The target is a TGS domain-containing protein from the unclassified Parcubacteria group.

Target sequence: MGLVPDSALDVLIKKSYELLGLITFFTTGADETRAWTLKKGMTAPQAGGAIHSDFEKKFIKAEVINWQTLSEAGPPRLGEAGGFSQAKEKGLLRIEGKEYIIQDGDVIVIKHGV

Starting minibinder sequence: QDRVQRFDLYLPSGGRVSVQLVQRPDGTTVVYARSERGRRVIITVRDNDVVARWLRDGDPRPPRLDPSRPPEFNPNDPNMARLIMLLYLFLPAQ

In silico complex, binder last:
């Protein structure tokens, strides 16, 4: 079967994203975690708009954690997509406002109005 | 006809993940991954929609391996990077 060395894979991922000016962020919920593409330099409300057009307009705040920090907080519990509850219990989530620029590898939860 | 490939992915912590990648004729890619501890993840890739969740009883099982037609996979594809990050998120070896 195929084998991909970790260092070569890391270089390929970084090279591709740097050339395209793109970043990846993730949303996590009760049942799934989903990847999204965003242009480098876009804000948290703009990331919300990529998820759903209403989220940009109704943006209140974002809960943010880097994907690797989240993975180090512990594996997701069964029945939970992502490890967000463990990170929250450990105080690892950041609360970010409208000016926050989404970073590559951010895992976010958008808090928005109704 | 599905294109199916199986390979191992070695996590930075040294853990091993058994991966079966299924590329369907409709353009959907479905990835079945199993950790050494038996946790099972399904990742569905269609267009720009990449979604990971735990594999459940009753979910479709991975098809049988067919080595005659391996998946066509571009390592510079942004969906590949997302797939790998999602595998690390669901199956950390912490």

All structures and effects described here come from computation, not from experiment.

The first design changes binder phenylalanine 90 to valine, in the helix. Its parent sequence, meaning the best design so far, is the starting binder, which has no reliable placement on the target and hence no assignable contacts. The variant is predicted to be the weaker binder. Its placement is also uncertain, so no contact explains the loss.

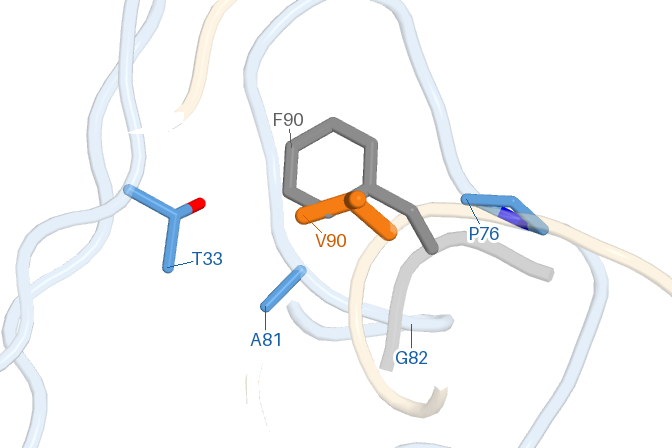
Phenylalanine 90 to valine, with the old side chain in gray, the new one in orange and target Thr33, Pro76, Ala81 and Gly82 in blue. The close-ups each come from a single predicted structure, whose polar contacts are dashed; only those that persist from model to model count as bonds in the text.

Two binder loop residues without defined contacts change next, arginine 56 to lysine and glutamine 94 to methionine. With these replacements, the modelled association seems to deteriorate. No dependable complex emerges to suggest why.

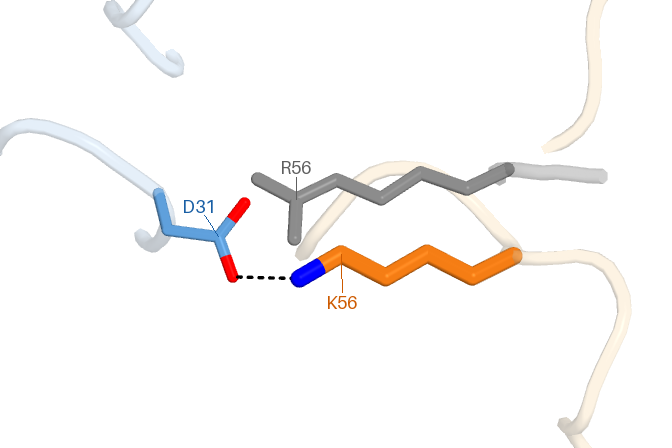
Arginine 56 to lysine, with target Asp31.

In the binder's fifth strand, valine 50 to phenylalanine enlarges a side chain whose partners are unknown. This variant is expected to lose affinity for the target. Its docking stays unresolved, as does the cause.

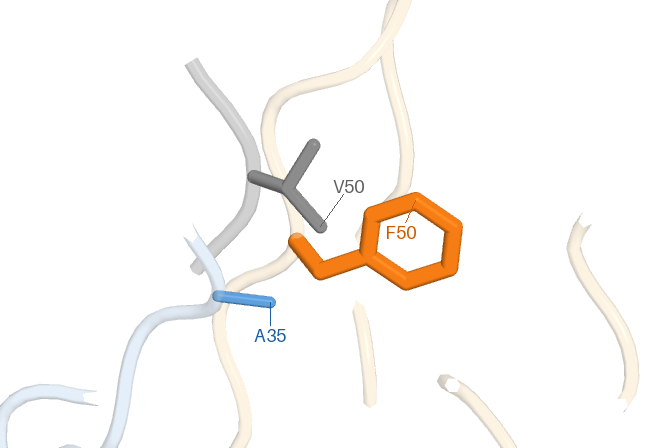
Valine 50 to phenylalanine, with target Ala35.

Alanine 52 to asparagine, in the same strand, is paired with arginine 82 to asparagine, in the helix. Neither old residue has assignable contacts. Once both replacements are made, the binder is predicted to grip the target more loosely than the parent sequence does. It again lacks a reliable placement, and the starting sequence is retained.

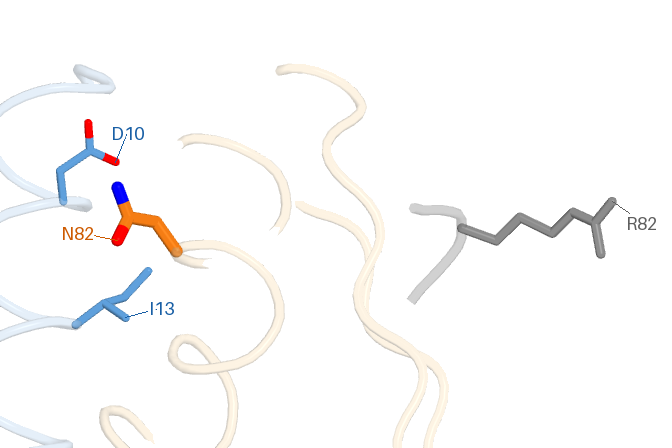
Arginine 82 to asparagine, with target Asp10 and Ile13 and the old binder laid onto the new pose.

Alanine 81 to arginine and leucine 89 to isoleucine alter two binder helix positions with no established partners. Built from the parent sequence, this variant is computed to be by far the stronger binder. A defined complex appears, in which Arg81 forms a salt bridge with target Asp104 and Ile89 lightly brushes target Trp67, Leu70, Ser71, Pro76, Gly82 and Val107. The charge pair may anchor the helix while isoleucine suits a largely nonpolar patch, although their contributions cannot be separated. Both replacements are carried forward.

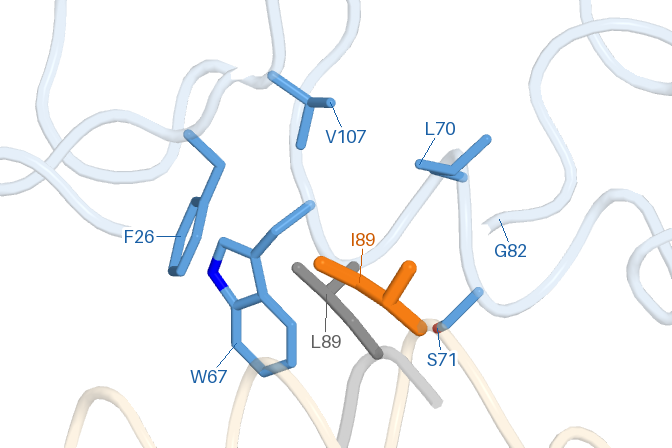
Leucine 89 to isoleucine, with target Phe26, Trp67, Leu70 and Val107.

The next design combines binder arginine 53 to leucine with arginine 82 to lysine. Arg53, in the fifth strand, only grazes target Asp31, whereas Arg82 hydrogen-bonds to target Tyr17, Thr24 and Thr37 and rests against target Thr24 and Ala35. The predicted association deteriorates sharply, and the binder can no longer be placed reliably. Lysine keeps the charge but probably cannot reproduce arginine's several hydrogen bonds, though Leu53 may also contribute.

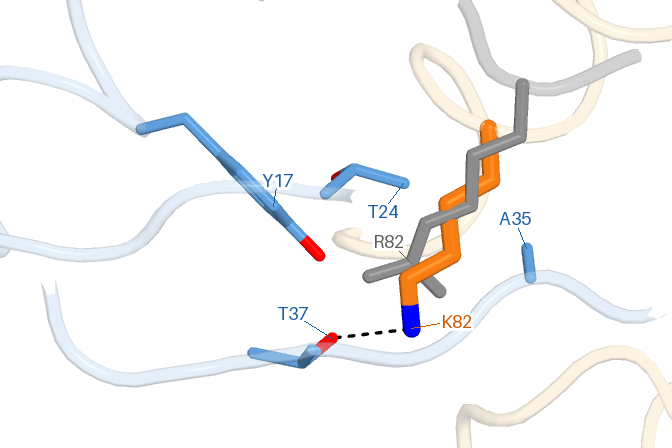
Arginine 82 to lysine, with target Tyr17, Thr24, Ala35 and Thr37.

Binder tryptophan 54 to phenylalanine accompanies isoleucine 89 to methionine. Trp54, in the fifth strand, lies against target Pro76 and hydrogen-bonds to the backbone of target Glu80, while Ile89 makes light contacts around target Trp67. The variant is expected to lose affinity. Phe54 keeps the proline contact but lacks the ring NH needed for the hydrogen bond. Met89 meets target Phe26 and Trp67, and binder Val50 meets target Ala35, but binder Arg82 loses its bonds to target Tyr17 and Thr24. The lost hydrogen bonds plausibly outweigh the added packing.

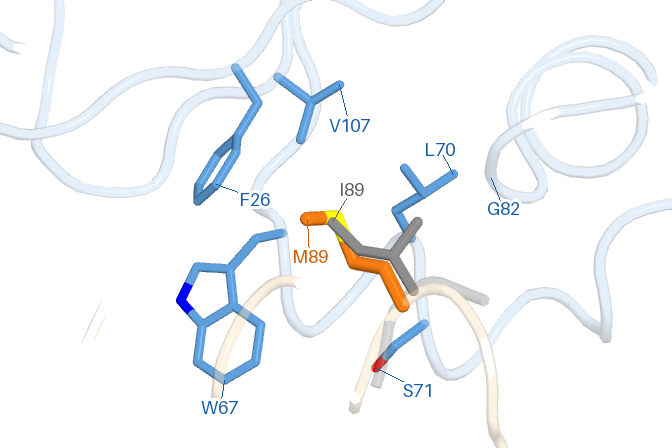
Isoleucine 89 to methionine, with target Phe26, Trp67, Leu70 and Val107.

Serine 13 to asparagine, at a binder loop position with no steady contact, is combined with isoleucine 89 to arginine, beside target Trp67, Leu70 and Val107. With both made, the binder is predicted to hold the target far more loosely than the parent sequence does. The defined complex is lost, possibly because a charge enters nonpolar surroundings, although Arg89 is not tested alone.

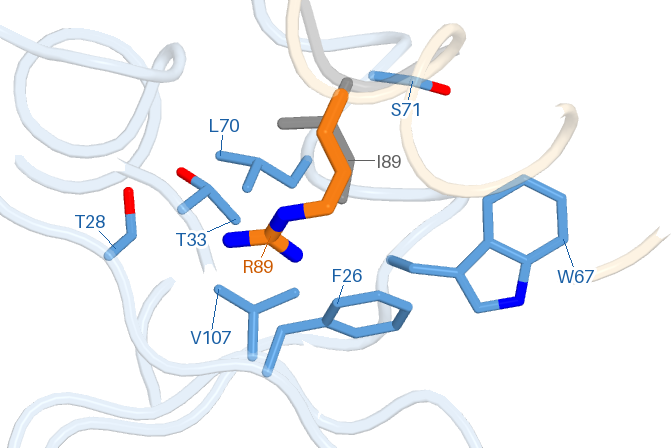
Isoleucine 89 to arginine, with the variant laid onto the earlier pose beside target Phe26, Trp67, Leu70 and Val107.

Proline 92 to glycine alters the loop after the binder helix, where Pro92 rests on target Pro75 and Pro76. The variant is modelled as the stronger binder and becomes the parent sequence. Gly92 only skims target Ser71, but the binder shifts, and its Ala93 gains a backbone-to-backbone hydrogen bond with target Ser71 and contacts with target Gly74 and Pro75. Glycine's flexibility probably lets its neighbour settle there.

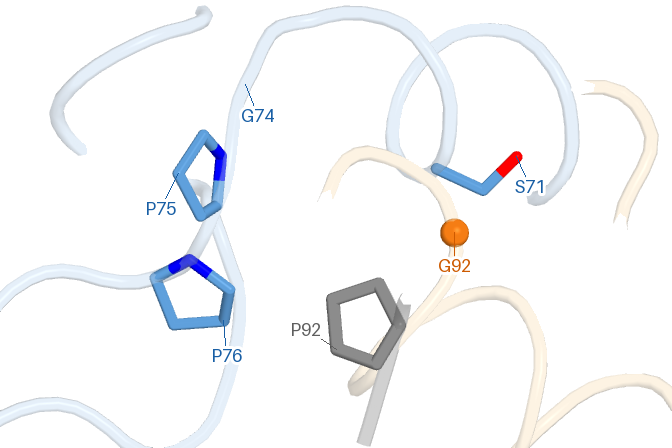
Proline 92 to glycine, with target Ser71, Gly74, Pro75 and Pro76.

Binder alanine 93 to leucine enlarges that neighbour, which now adjoins target Ser71, Gly74 and Pro75. With this replacement, the computed association seems to deteriorate greatly. Leu93 retains only a marginal contact with target Ser71, and the binder moves, bringing its Ile84 against target Leu9. The close backbone approach apparently leaves too little room for leucine.

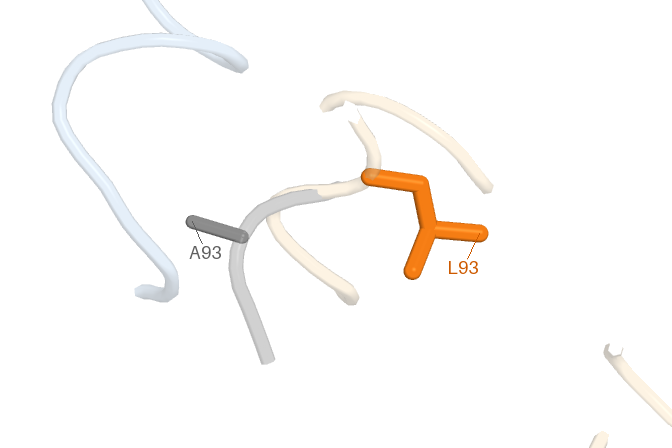
Alanine 93 to leucine, with the old binder laid onto the new pose and no target residue near enough to draw.

Methionine 85 to arginine replaces a binder helix residue seated against target Phe26 and Trp67. The variant is predicted to lose much of its affinity, and no trustworthy placement remains. These aromatic rings likely favor a flexible nonpolar partner over a charge that is costly to bury.

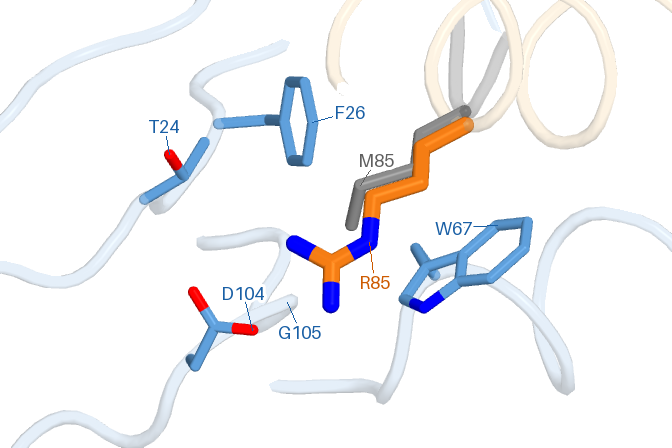
Methionine 85 to arginine, with the variant laid onto the earlier pose beside target Thr24, Phe26, Trp67 and Asp104.

Arginine 6 to glutamate reverses a charge in the binder's first strand, at a position without steady target contact. Once it is made, the binder is expected to grip the target more tightly than the parent sequence does. Glu6 has no steady partner either, so the contacts do not explain the gain. The replacement is carried forward.

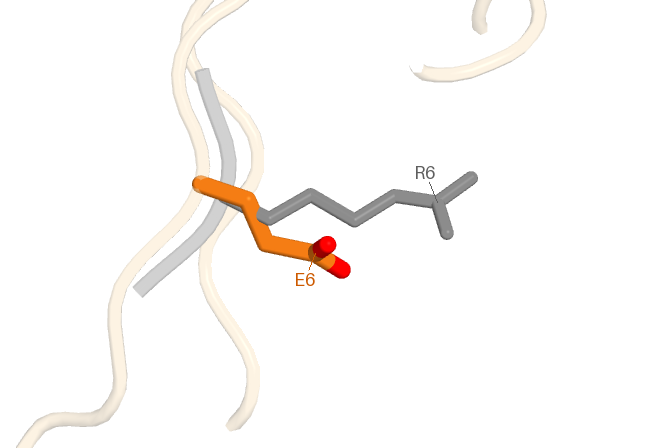
Arginine 6 to glutamate, with the old binder laid onto the new pose and no target residue near enough to draw.

Binder aspartate 49 to glycine is paired with proline 75 to alanine. Asp49, in the fifth strand, forms a salt bridge with target Arg34, and binder Pro75, in a loop, leans on target Leu12. The variant is predicted to be much the weaker binder. Gly49 has no steady contact, and Ala75 only grazes target Leu9 and Ile13. Binder Tyr10 gains a backbone hydrogen bond with target Leu3, and binder Arg53 and Arg81 reach target Glu32 and Lys14, respectively. These gains apparently cannot offset the lost salt bridge and proline packing.

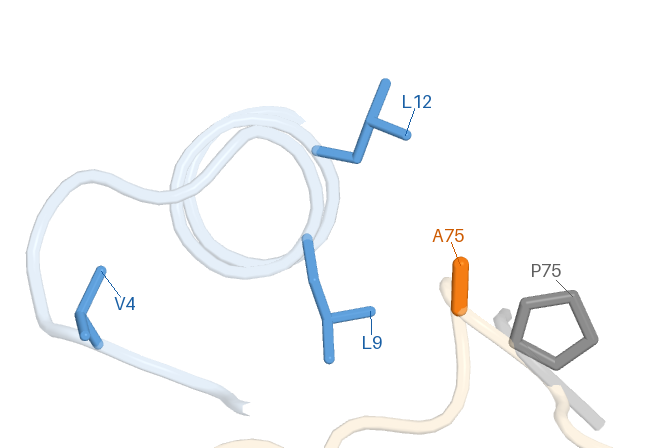
Binder proline 75 to alanine, with target Val4, Leu9 and Leu12.

Tyrosine 88 to asparagine shortens a binder helix residue that lies against target Trp67. The modelled association seems to hold, and the parent sequence is retained. Asn88 still meets target Trp67, suggesting that this contact does not require an aromatic ring.

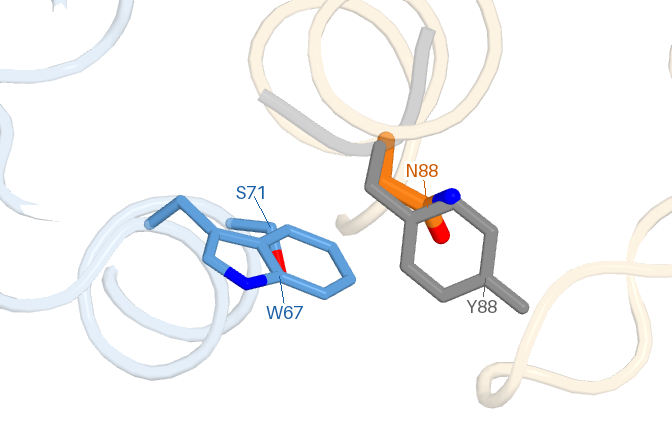
Tyrosine 88 to asparagine, with target Trp67 and Ser71.

Arginine 82 to histidine and isoleucine 89 to histidine both alter the binder helix. In the parent sequence, Arg82 hydrogen-bonds to target Thr24 and Thr37 and contacts target Ala35, while Ile89 sits against target Phe26, Trp67 and Leu70. The variant is expected to suffer a large loss of affinity, and its position becomes uncertain. Histidine may be too short for the first site, too polar for the second, or both.

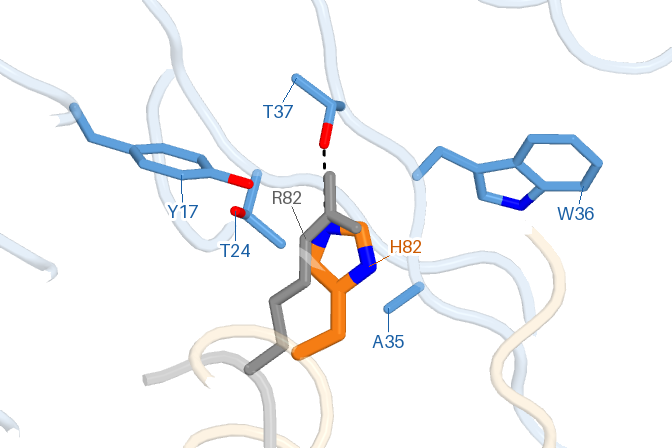
Arginine 82 to histidine, with target Tyr17, Thr24, Ala35 and Thr37.

Leucine 86 to asparagine changes a binder helix residue in contact with target Phe26 and Thr33. The binder is then predicted to grip far more loosely than the parent sequence does. Asn86 keeps both contacts and adds a hydrogen bond to the backbone of target Thr33. However, the binder shifts: its Trp54 leaves target Pro76 and Glu80, its Ile89 trades target Leu70 for Thr33 and Val107, and its Pro12 meets target Glu72. Leucine's nonpolar bulk probably keeps the helix seated.

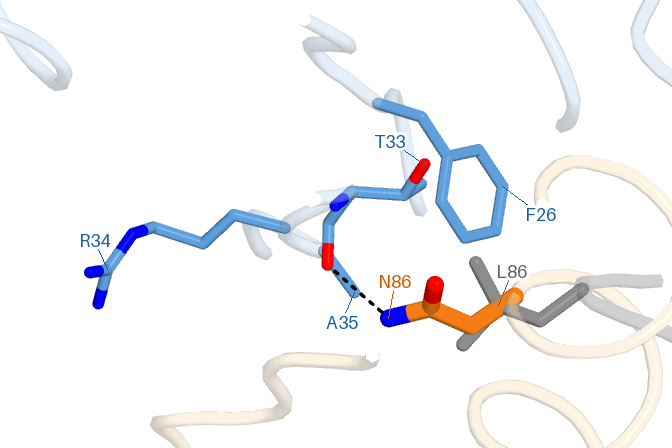
Leucine 86 to asparagine, with target Phe26, Thr33, Arg34 and Ala35.

Binder proline 75 to valine and leucine 86 to alanine replace the loop residue touching target Leu12 and the helix residue touching target Phe26 and Thr33. The variant is computed to be the weaker binder. Val75 has no steady contact, and Ala86 scarcely reaches leucine's partners. The binder shifts, its Trp54 again losing both partners and its Pro78 leaving target Tyr17, while its Pro12 meets target Ser71 and Glu72 and its Ile89 meets target Thr28. This fits a need for nonpolar bulk at position 86, though Val75 may share responsibility.

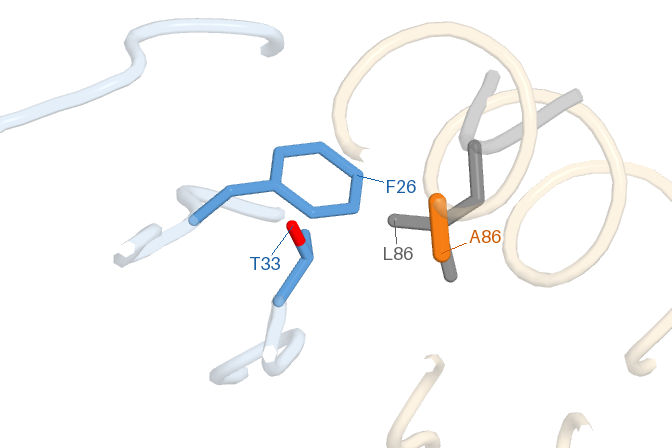
Leucine 86 to alanine, with target Phe26 and Thr33.

Phenylalanine 7 to glutamine and tyrosine 10 to glutamate replace two residues of the binder's first strand that lack steady target contacts. With both, the predicted association seems to improve, and this design becomes the parent sequence. Gln7 lies against target Leu3 and hydrogen-bonds to its backbone, and binder Val19 and Met80 close on the same leucine. Glu10 has no steady partner. Securing the target's N-terminal segment is a plausible cause, but neither replacement is tested alone.

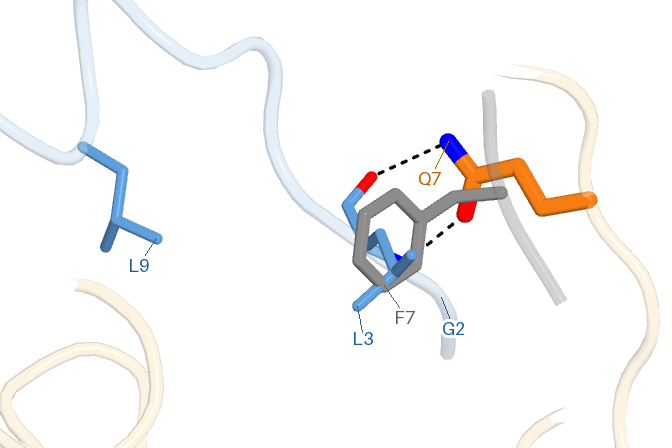
Phenylalanine 7 to glutamine, with target Gly2, Leu3 and Leu9.

Aspartate 8 to leucine alters another residue of that binder strand with no lasting target contact. The variant is expected to keep about the affinity of the parent sequence, and it is not adopted. Leu8 also finds no steady partner, which probably accounts for the neutral result.

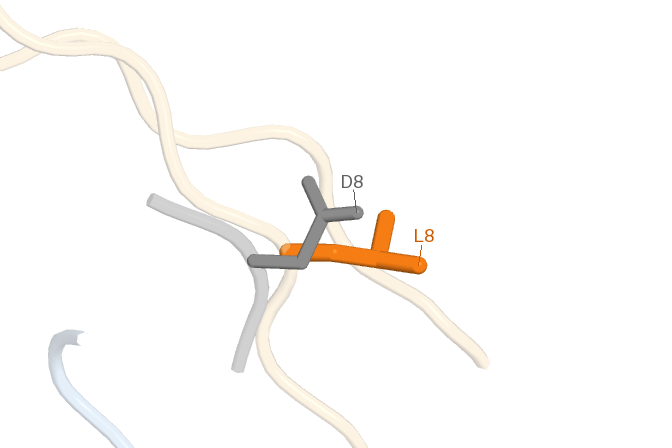
Aspartate 8 to leucine, with no target residue near enough to draw.

The best design overall carries arginine 6 to glutamate, phenylalanine 7 to glutamine, tyrosine 10 to glutamate, alanine 81 to arginine, leucine 89 to isoleucine and proline 92 to glycine. It is predicted to bind far better than the starting binder, through a confidently modelled interface.

Final sequence: QDRVQEQDLELPSGGRVSVQLVQRPDGTTVVYARSERGRRVIITVRDNDVVARWLRDGDPRPPRLDPSRPPEFNPNDPNMRRLIMLLYIFLGAQ

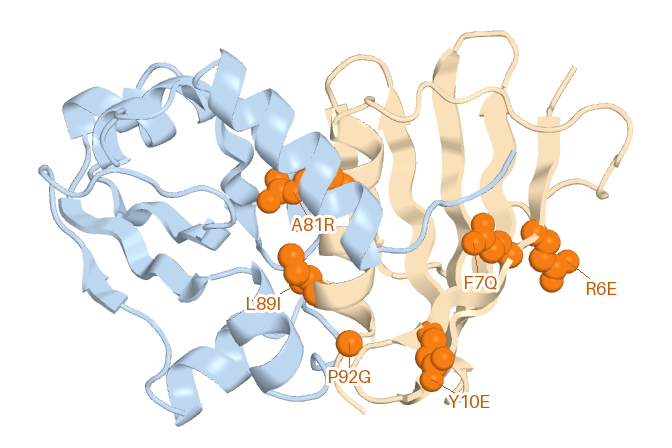
The whole final complex, with the target in pale blue, the binder in pale orange and the side chains that differ from the start as orange spheres.

Against this target, the predictions favor a binder helix that presents nonpolar Met85, Leu86 and Ile89 to the surface around target Phe26, Thr33, Trp67 and Leu70. Beside them they favor two arginines, Arg81 to pair with target Asp104 and Arg82 to hydrogen-bond with target Tyr17, Thr24 and Thr37. In the binder's fifth strand, Val50 and Ala52 make backbone hydrogen bonds with target Ala35 and Thr33. They are best flanked by an acidic residue at 49 for target Arg34 and tryptophan at 54 for target Pro76 and Glu80. Small residues at binder positions 92 and 93 allow a close approach to target Ser71, and glutamine at 7 joins nonpolar neighbours around target Leu3. Binder Glu6 is favored without an evident contact, while positions 8 and 88 tolerate the replacements tried.

The predictions disfavor arginine at binder position 85, a polar asparagine at 86 and a bulky leucine at 93. On the less direct evidence of paired replacements, they also disfavor arginine or histidine at 89, alanine at 86, and the loss of binder Asp49, Trp54, Pro75 or Arg82.